# A helical minibinder against UPF0102 protein NITHO_2740004

The starting design was an 83-residue minibinder that laid its second helix across a helix, strands and a loop of its target, UPF0102 protein NITHO_2740004 from the Terrabacteria group. All structures here were computed models, and the binding outcomes were predictions drawn from them, not measurements.

Target sequence: MTERRKLGNAGERYAERLLTRDGWRILDRQWRGSKGEIDLVALDGEILVLVEVKTRRGARMGTAEDAVTPAKAARLIALGDEYVATHPTYADHYWRIDLVAITLDSAGAVERVTHIQNAFTTG

Starting binder: MPKEYRSAEEILRDGRRVLRELRRALAASGGDEELEEAIIELYFAIQVFELDLSEGAEDTEPARRNLAEAVSDARRLLERLAR

Predicted starting complex, target first:
Amino acid sequence: MTERRKLGNAGERYAERLLTRDGWRILDRQWRGSKGEIDLVALDGEILVLVEVKTRRGARMGTAEDAVTPAKAARLIALGDEYVATHPTYADHYWRIDLVAITLDSAGAVERVTHIQNAFTTG
Amino acid sequence: MPKEYRSAEEILRDGRRVLRELRRALAASGGDEELEEAIIELYFAIQVFELDLSEGAEDTEPARRNLAEAVSDARRLLERLAR
């Protein structure tokens, strides 16, 4: 497992626990579709949410918005369409894609968590 | 091999101690990517286990095992760097 994948997995586990604490129900982790992988799939009440988790060290190298690119958005939207097409329970649910950005300080501790709802437009 | 822990308190105490050791080693090295990654991995492992405990999760064993593994990996790294 590469160093970057190991760091991402740790951040995803942390994000999952924060969402669970907030009352979200986690449905899938690292769900693999035909065009890539969704970090977390969850329910926020009745809304299906695909969660992209980004862990970054140091605030100087951009913001949470730097993780939102047209190519990434298109891929995540396609994965969302695929997820609902393969999970009949959620076929008629409203769904969105959120970004959870975790910023670490120089000591490797969490400095800030930024949760951007609907960070990748589905419409 | 991960150490066997008798309680959640024991593994958390050990994890926090090893985290301090990693941070001291990083400061002494002036910057080491292996140490930085070990710090982040151990820090998150502690946080996840603490959240499971505080929220009364039904099954805390996966987070507990992950923390024990992170501590073991960190100790191996520290031992290797001390040679």
């Amino acid at each position: 497992m590469t160093e970057r994948r190991k760091l991402g997995n740790a951040g995803e586990r942390y994000a999952e626990r924060l969402l669970t604490r907030d009352g979200w129900r986690i449905l899938d982790r690292q769900w693999r579709g035909s065009k890539g992988e969704i970090d977390l799939v969850a329910l926020d009440g009745e809304i299906l949410v695909l969660v992209e988790v980004k862990t970054r060290r140091g605030a100087r190298m951009g913001t949470a918005e730097d993780a939102v690119t047209p190519a990434k958005a298109a891929r995540l939207i396609a994965l969302g369409d695929e997820y609902v097409a393969t999970h009949p329970t959620y076929a008629d649910h409203y769904w969105r894609i959120d970004l959870v950005a975790i910023t670490l300080d120089s000591a490797g501790a969490v400095e800030r968590v930024t949760h951007i709802q609907n960070a990748f437009t589905t419409g | 091999m991960p150490k066997e822990y008798r309680s959640a308190e024991e593994i958390l105490r050990d994890g926090r101690r090893v985290l301090r050791e990693l941070r001291r080693a990083l400061a002494a090295s002036g910057g080491d990517e292996e140490l930085e990654e070990a710090i982040i991995e151990l820090y998150f492992a502690i946080q996840v286990f603490e959240l499971d405990l505080s929220e009364g999760a039904e099954d805390t064993e996966p987070a507990r095992r992950n923390l024990a593994e992170a501590v073991s990996d960190a100790r191996r790294l520290l031992e290797r760097l001390a040679r």

At the center, binder Phe44 rested against a largely nonpolar target patch including Ala10, Tyr14, Leu104 and Val110. Earlier in helix 2, binder Glu36 paired with target Arg57, and farther along, binder Val48 and Leu51 lay against target Tyr14 and Arg17.

## The middle of the interface

The first step put arginine in place of Gln47 and aspartate in place of Asn66. This variant was predicted to be a better binder and became the working design. Position 47 leaned on target Tyr14 both before and after. On helix 3, Asn66 had only grazed target Arg13, whereas Asp66 formed a salt bridge with it. That charge pairing plausibly helped, though neither swap was tested alone.

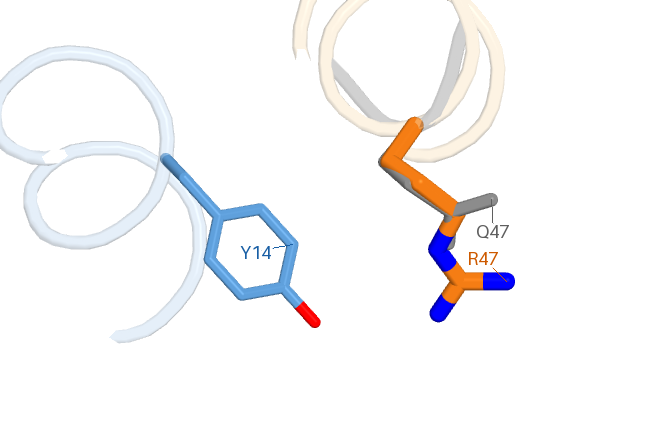
Arginine in place of binder Gln47 beside target Tyr14, with the old side chain gray, the new one orange and the target blue. These views use one predicted model apiece and draw its polar contacts as dashes; the text follows the consensus of the predictions, so the two can differ.

Next came methionine in place of Phe44 and tryptophan in place of Arg47. With these, the binder was predicted to fall far short of the working design. No reliable bound arrangement emerged. Both old side chains had touched target Tyr14, and either swap could have been responsible.

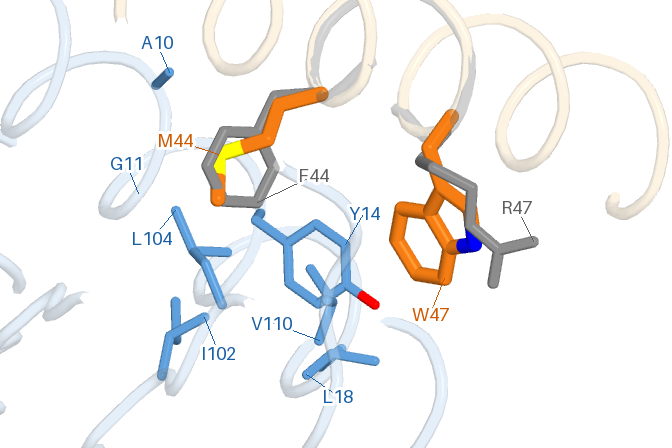
Methionine in place of Phe44 and tryptophan in place of Arg47, near target Ala10, Tyr14 and Val110.

For glutamine in place of Val48, the computed verdict was much weaker binding. Valine had nestled against target Arg13, Tyr14 and Arg17, while the variant could not be placed with confidence. Arginine stems and a tyrosine ring offer nonpolar surface, which probably suited valine better than a polar amide.

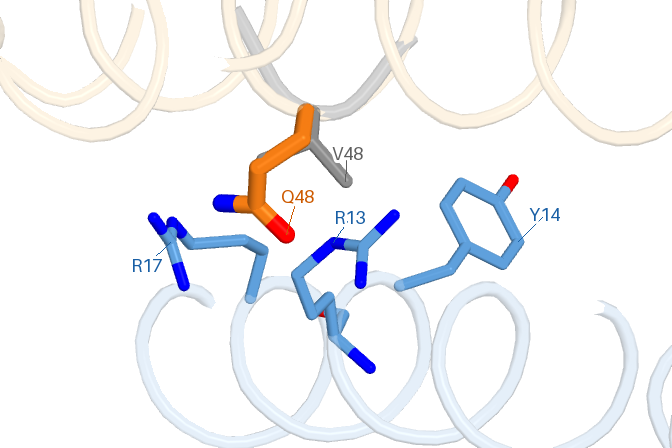
Glutamine in place of Val48, laid onto the earlier design's pose beside target Arg13, Tyr14 and Arg17.

Following a step with phenylalanine in place of Tyr43 and methionine in place of Phe44, predicted binding was far weaker. Tyr43 had contacted target Ala109 and Val110 and hydrogen-bonded to the Val110 backbone. Phenylalanine lacks its hydroxyl, but with the central ring also gone and no trustworthy model, the cause stayed open.

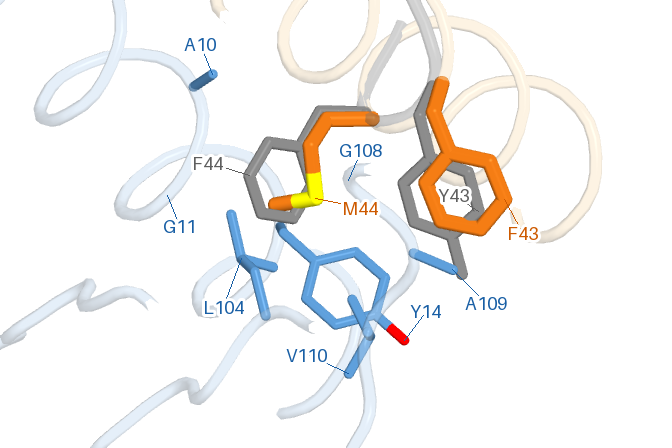
Phenylalanine in place of Tyr43 and methionine in place of Phe44, near target Tyr14, Ala109 and Val110.

The variant with valine in place of Phe44 was predicted to be a far worse binder than the working design. Its position on the target was uncertain. Valine is hydrophobic but short, and presumably left much of the ring's patch uncovered, with nothing added to compensate.

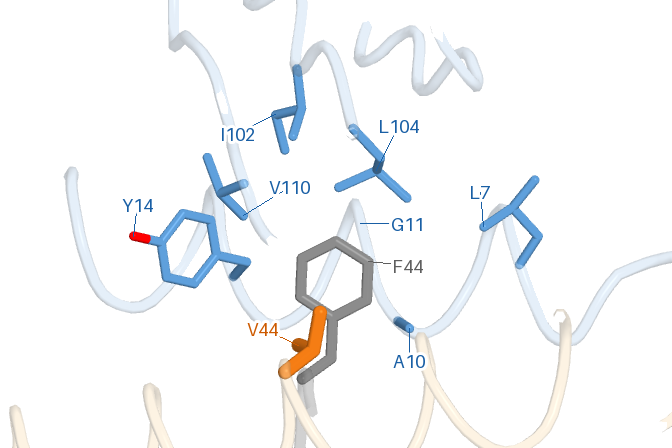
Valine in place of Phe44, among target Ala10, Tyr14, Leu104 and Val110.

With tryptophan in place of Phe44 and glutamine in place of Val48, the binder was expected to underperform badly. It found no convincing fit. Because Gln48 had already been damaging alone, this step said little about a larger ring at 44.

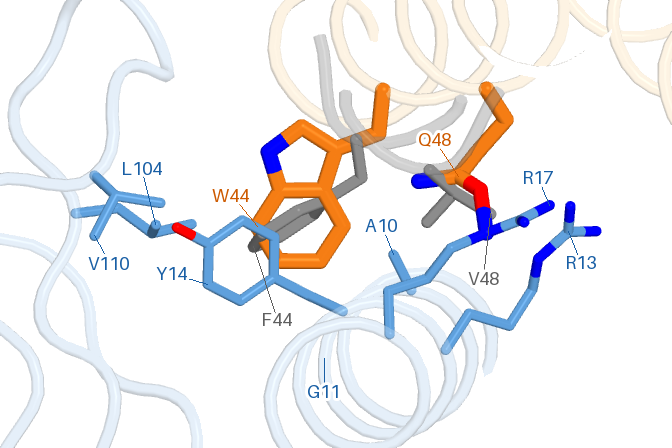
Tryptophan in place of Phe44 and glutamine in place of Val48, near target Ala10, Arg13, Tyr14 and Arg17.

## The target's loop and the neighboring patch

For aspartate in place of Tyr43, the predicted verdict was improved binding, and the swap was kept. Asp43 lay against target Ala107 and Gly108, giving up tyrosine's contacts with Ala109 and Val110. The binder shifted, bringing its Phe44 onto target Leu7 and its Arg47 onto target Ala109. Binder Ile40 traded target Leu7 and Leu104 for Ser106, and binder Arg23 lost a hydrogen bond to the loop. The smaller residue may have let the helix settle differently, but this mixed exchange did not clearly explain the gain.

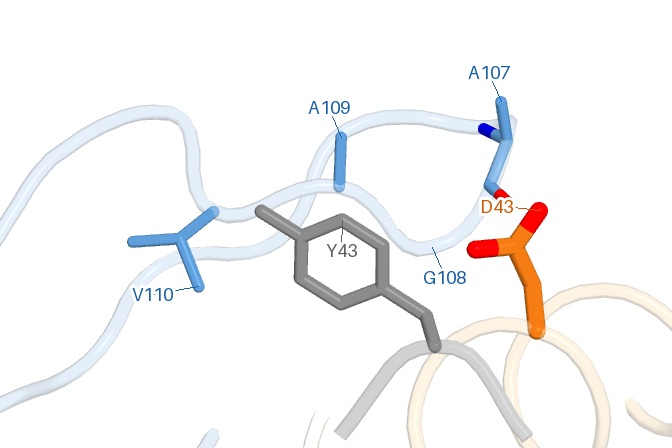
Aspartate in place of Tyr43, beside target Ala107, Gly108, Ala109 and Val110.

After a step placing histidine in place of Ile40 and tryptophan in place of Val48, modeled binding was much weaker. Ile40 had touched target Arg57, Ser106 and Gly108, and Val48 target Ala10, Arg13 and Tyr14. Either new ring might have crowded its site, though there was no dependable complex to inspect.

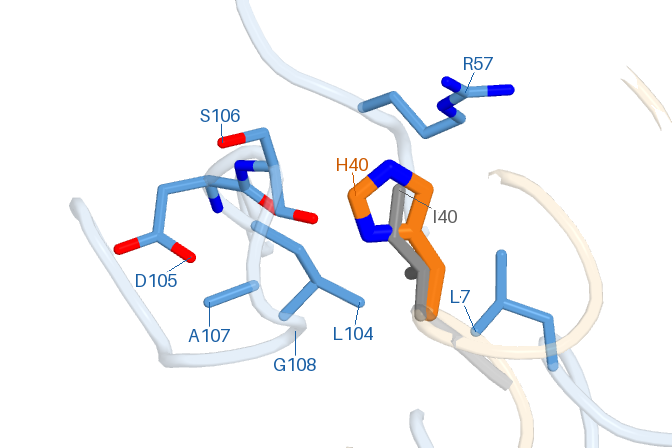
Histidine in place of Ile40, laid onto the earlier design's pose near target Arg57, Ser106 and Gly108.

Isoleucine in place of Phe44 gave a far worse predicted binder than the working design. Ile44 still reached target Ala10, Tyr14 and Val110, but lost Leu7, Gly11 and Leu104. The binder shifted and its Ile40 regained target Leu7 and Leu104, apparently too little to replace the ring's coverage.

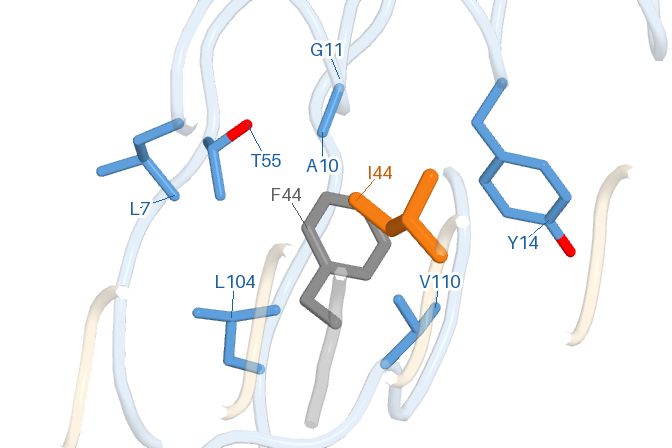
Isoleucine in place of Phe44, among target Leu7, Ala10, Tyr14 and Leu104.

With leucine in place of Glu41 and isoleucine in place of Phe44, the binder was predicted to outperform the working design, and both swaps were carried forward. Glu41 had formed a salt bridge with target Arg4, whereas Leu41 packed against target Lys6 and Leu7. Ile44 touched only target Ala10, and the binder moved again, its Asp43 leaving target Ala107 and Gly108.

Since Ile44 alone had fared so poorly, Leu41 made the difference, perhaps by supplying hydrophobic packing one turn away. Leucine was never tried alongside Phe44, so whether isoleucine itself helped remained unknown.

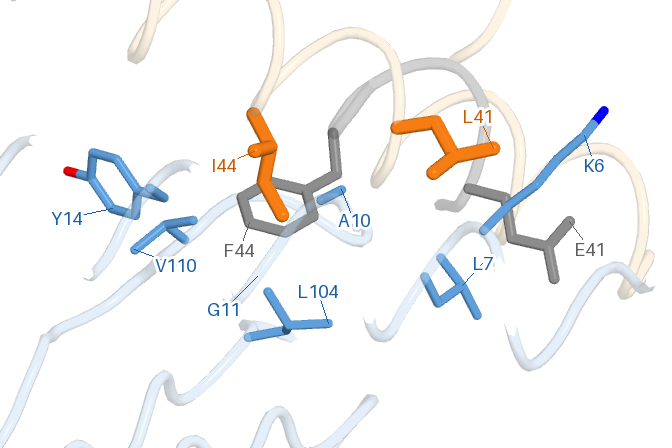
Leucine in place of Glu41 and isoleucine in place of Phe44, near target Lys6, Leu7 and Ala10.

## Along helix 2, from target Arg57 to Arg21

For aspartate in place of Glu36 and glutamate in place of Asp43, the computed verdict was weaker binding. Asp36 made a salt bridge with target Arg57, which Glu36 by then only brushed. Glu43 stayed against target Ala109 but lacked the hydrogen bond that Asp43 had acquired to the target's Val110 backbone. That loss may have outweighed the new bridge, although the swaps were not separated.

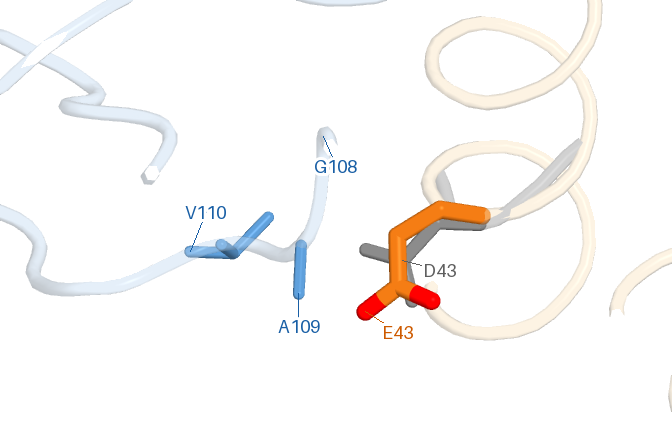
Glutamate in place of Asp43, beside target Gly108, Ala109 and Val110.

Glutamine in place of Val48 was then tried on the updated working design, and the binder was predicted to hold far more weakly. Valine's packing on target Arg13, Tyr14 and Arg17 gave way to an unresolved placement. The apparent preference for a compact nonpolar residue had survived the binder's shifts.

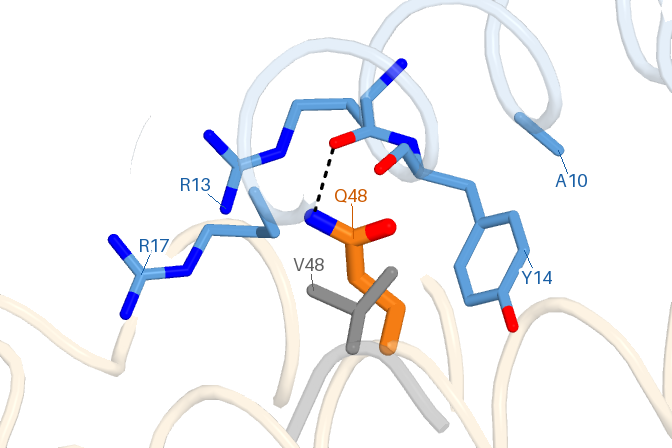
Glutamine in place of Val48, near target Ala10, Arg13, Tyr14 and Arg17.

The variant with arginine in place of Glu36 was a better predicted binder and became the working design. Where glutamate had hardly reached target Arg57, Arg36 packed against it despite their like charges, and hydrogen-bonded to the target's Ser106 backbone. Binder Glu33 also gained a salt bridge with target Arg57, and binder Leu26 met target Ala107. Together these probably outweighed the repulsion.

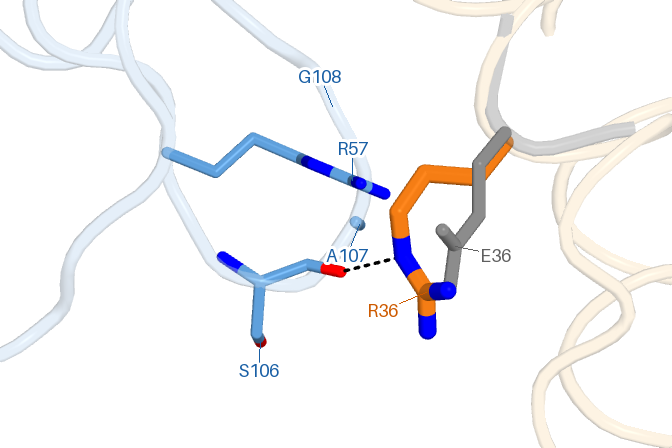
Arginine in place of Glu36, beside target Arg57, Ser106 and Ala107.

With glutamine in place of Leu51, the binder was predicted to trail the working design by a wide margin. Leucine had covered target Tyr14, Arg17 and Leu18, and the variant yielded no credible complex. Glutamine is similar in size, so its polarity was the likelier problem.

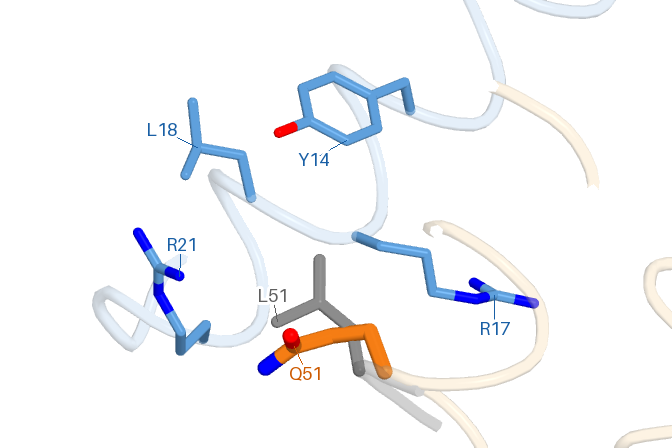
Glutamine in place of Leu51, near target Tyr14, Arg17, Leu18 and Arg21.

For asparagine in place of Glu37 and isoleucine in place of Leu51, the modeled verdict was improved binding, and both were kept. Glu37 had sat near the similarly negative target Glu3, whereas neutral Asn37 packed against it and formed a hydrogen bond. Ile51 stayed on target Tyr14 and Arg17 while exchanging Leu18 for Arg21. Relief of repulsion was a reasonable explanation, but either swap could have contributed.

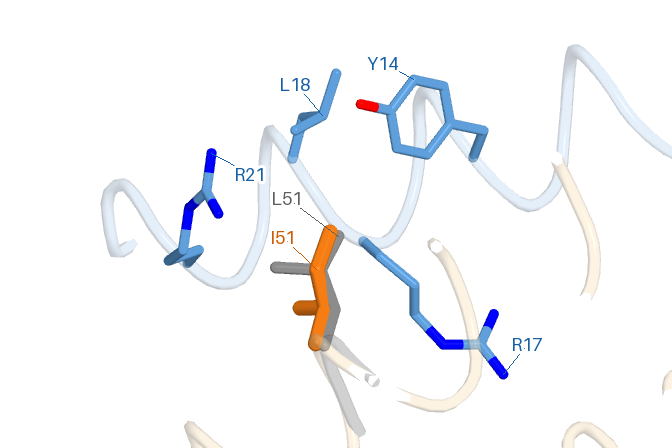
Isoleucine in place of Leu51, near target Tyr14, Arg17, Leu18 and Arg21.

Following a swap to valine in place of Arg47, predicted binding dropped steeply. Arginine had lain along target Tyr14 and Val110 and hydrogen-bonded to the latter's backbone. The variant could not be positioned reliably, plausibly because valine's side chain has neither that reach nor a hydrogen-bond donor.

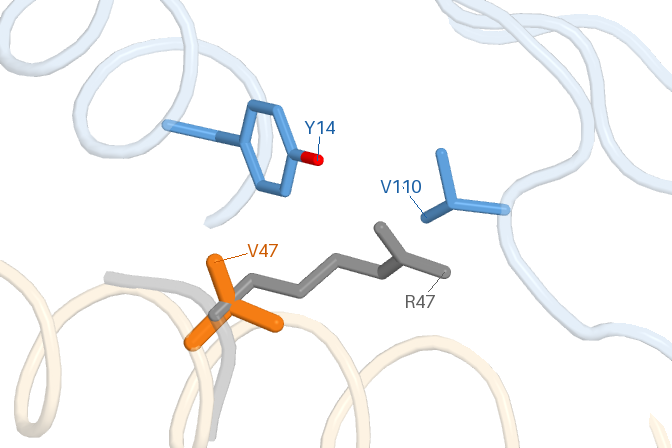
Valine in place of Arg47, beside target Tyr14 and Val110.

Serine in place of Arg36 with tyrosine in place of Ile51 gave a far worse predicted binder. Ser36 scarcely reached target Arg57 and lost the bond to target Ser106. Tyr51 contacted target Arg17 and Arg21 and added backbone hydrogen bonding but left Tyr14, while binder Glu55 lost target Arg21. Losses at either end could have explained the drop.

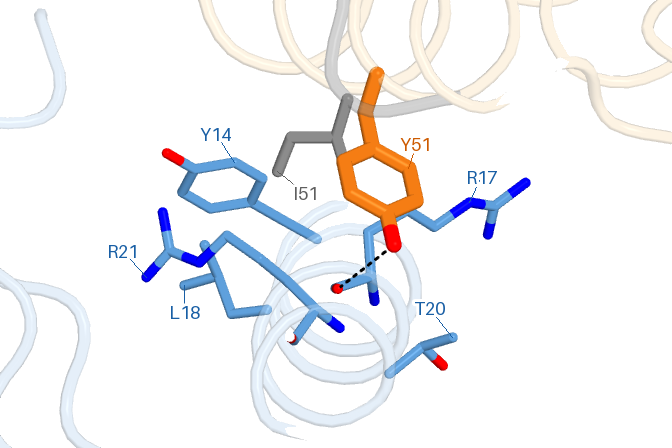
Tyrosine in place of Ile51, near target Tyr14, Arg17 and Arg21.

## The whole interface

The best design came from the step that introduced Asn37 and Ile51, and it also carried Arg36, Leu41, Asp43, Ile44, Arg47 and Asp66. It was predicted to bind far better than the start, with a confidently modeled interface.

Final binder: MPKEYRSAEEILRDGRRVLRELRRALAASGGDEELRNAIILLDIAIRVFEIDLSEGAEDTEPARRDLAEAVSDARRLLERLAR

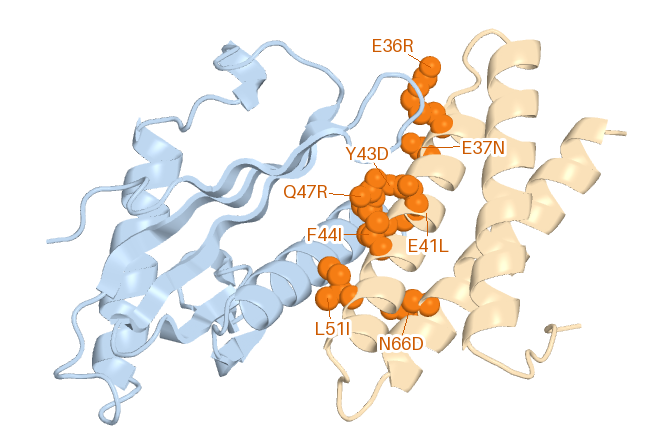
The final complex, with the target pale blue, the binder pale orange and side chains that differ from the start as orange spheres.

The predictions favored a nonpolar stripe along binder helix 2: Ile40 and Leu41 over target Leu7, Ile44 on target Ala10, and Val48 and Ile51 against target Tyr14 and Arg17. Position 44 did best as phenylalanine until leucine at 41 accompanied isoleucine there.

Around that stripe, they favored polar partners. Binder Arg36, Asp43 and Arg47 hydrogen-bonded to the target loop's backbone, and neutral Asn37 faced target Glu3. Binder Glu33, Asp52, Asp66 and Asp73 paired with target Arg57, Arg17, Arg13 and Lys6, respectively.

The clearest things to avoid, by these predictions, were glutamine at 48 or 51, valine at 47, and a smaller residue at 44 without added packing nearby. New rings at 40, 47, 48 or 51 also fared poorly, but were only tried alongside other swaps.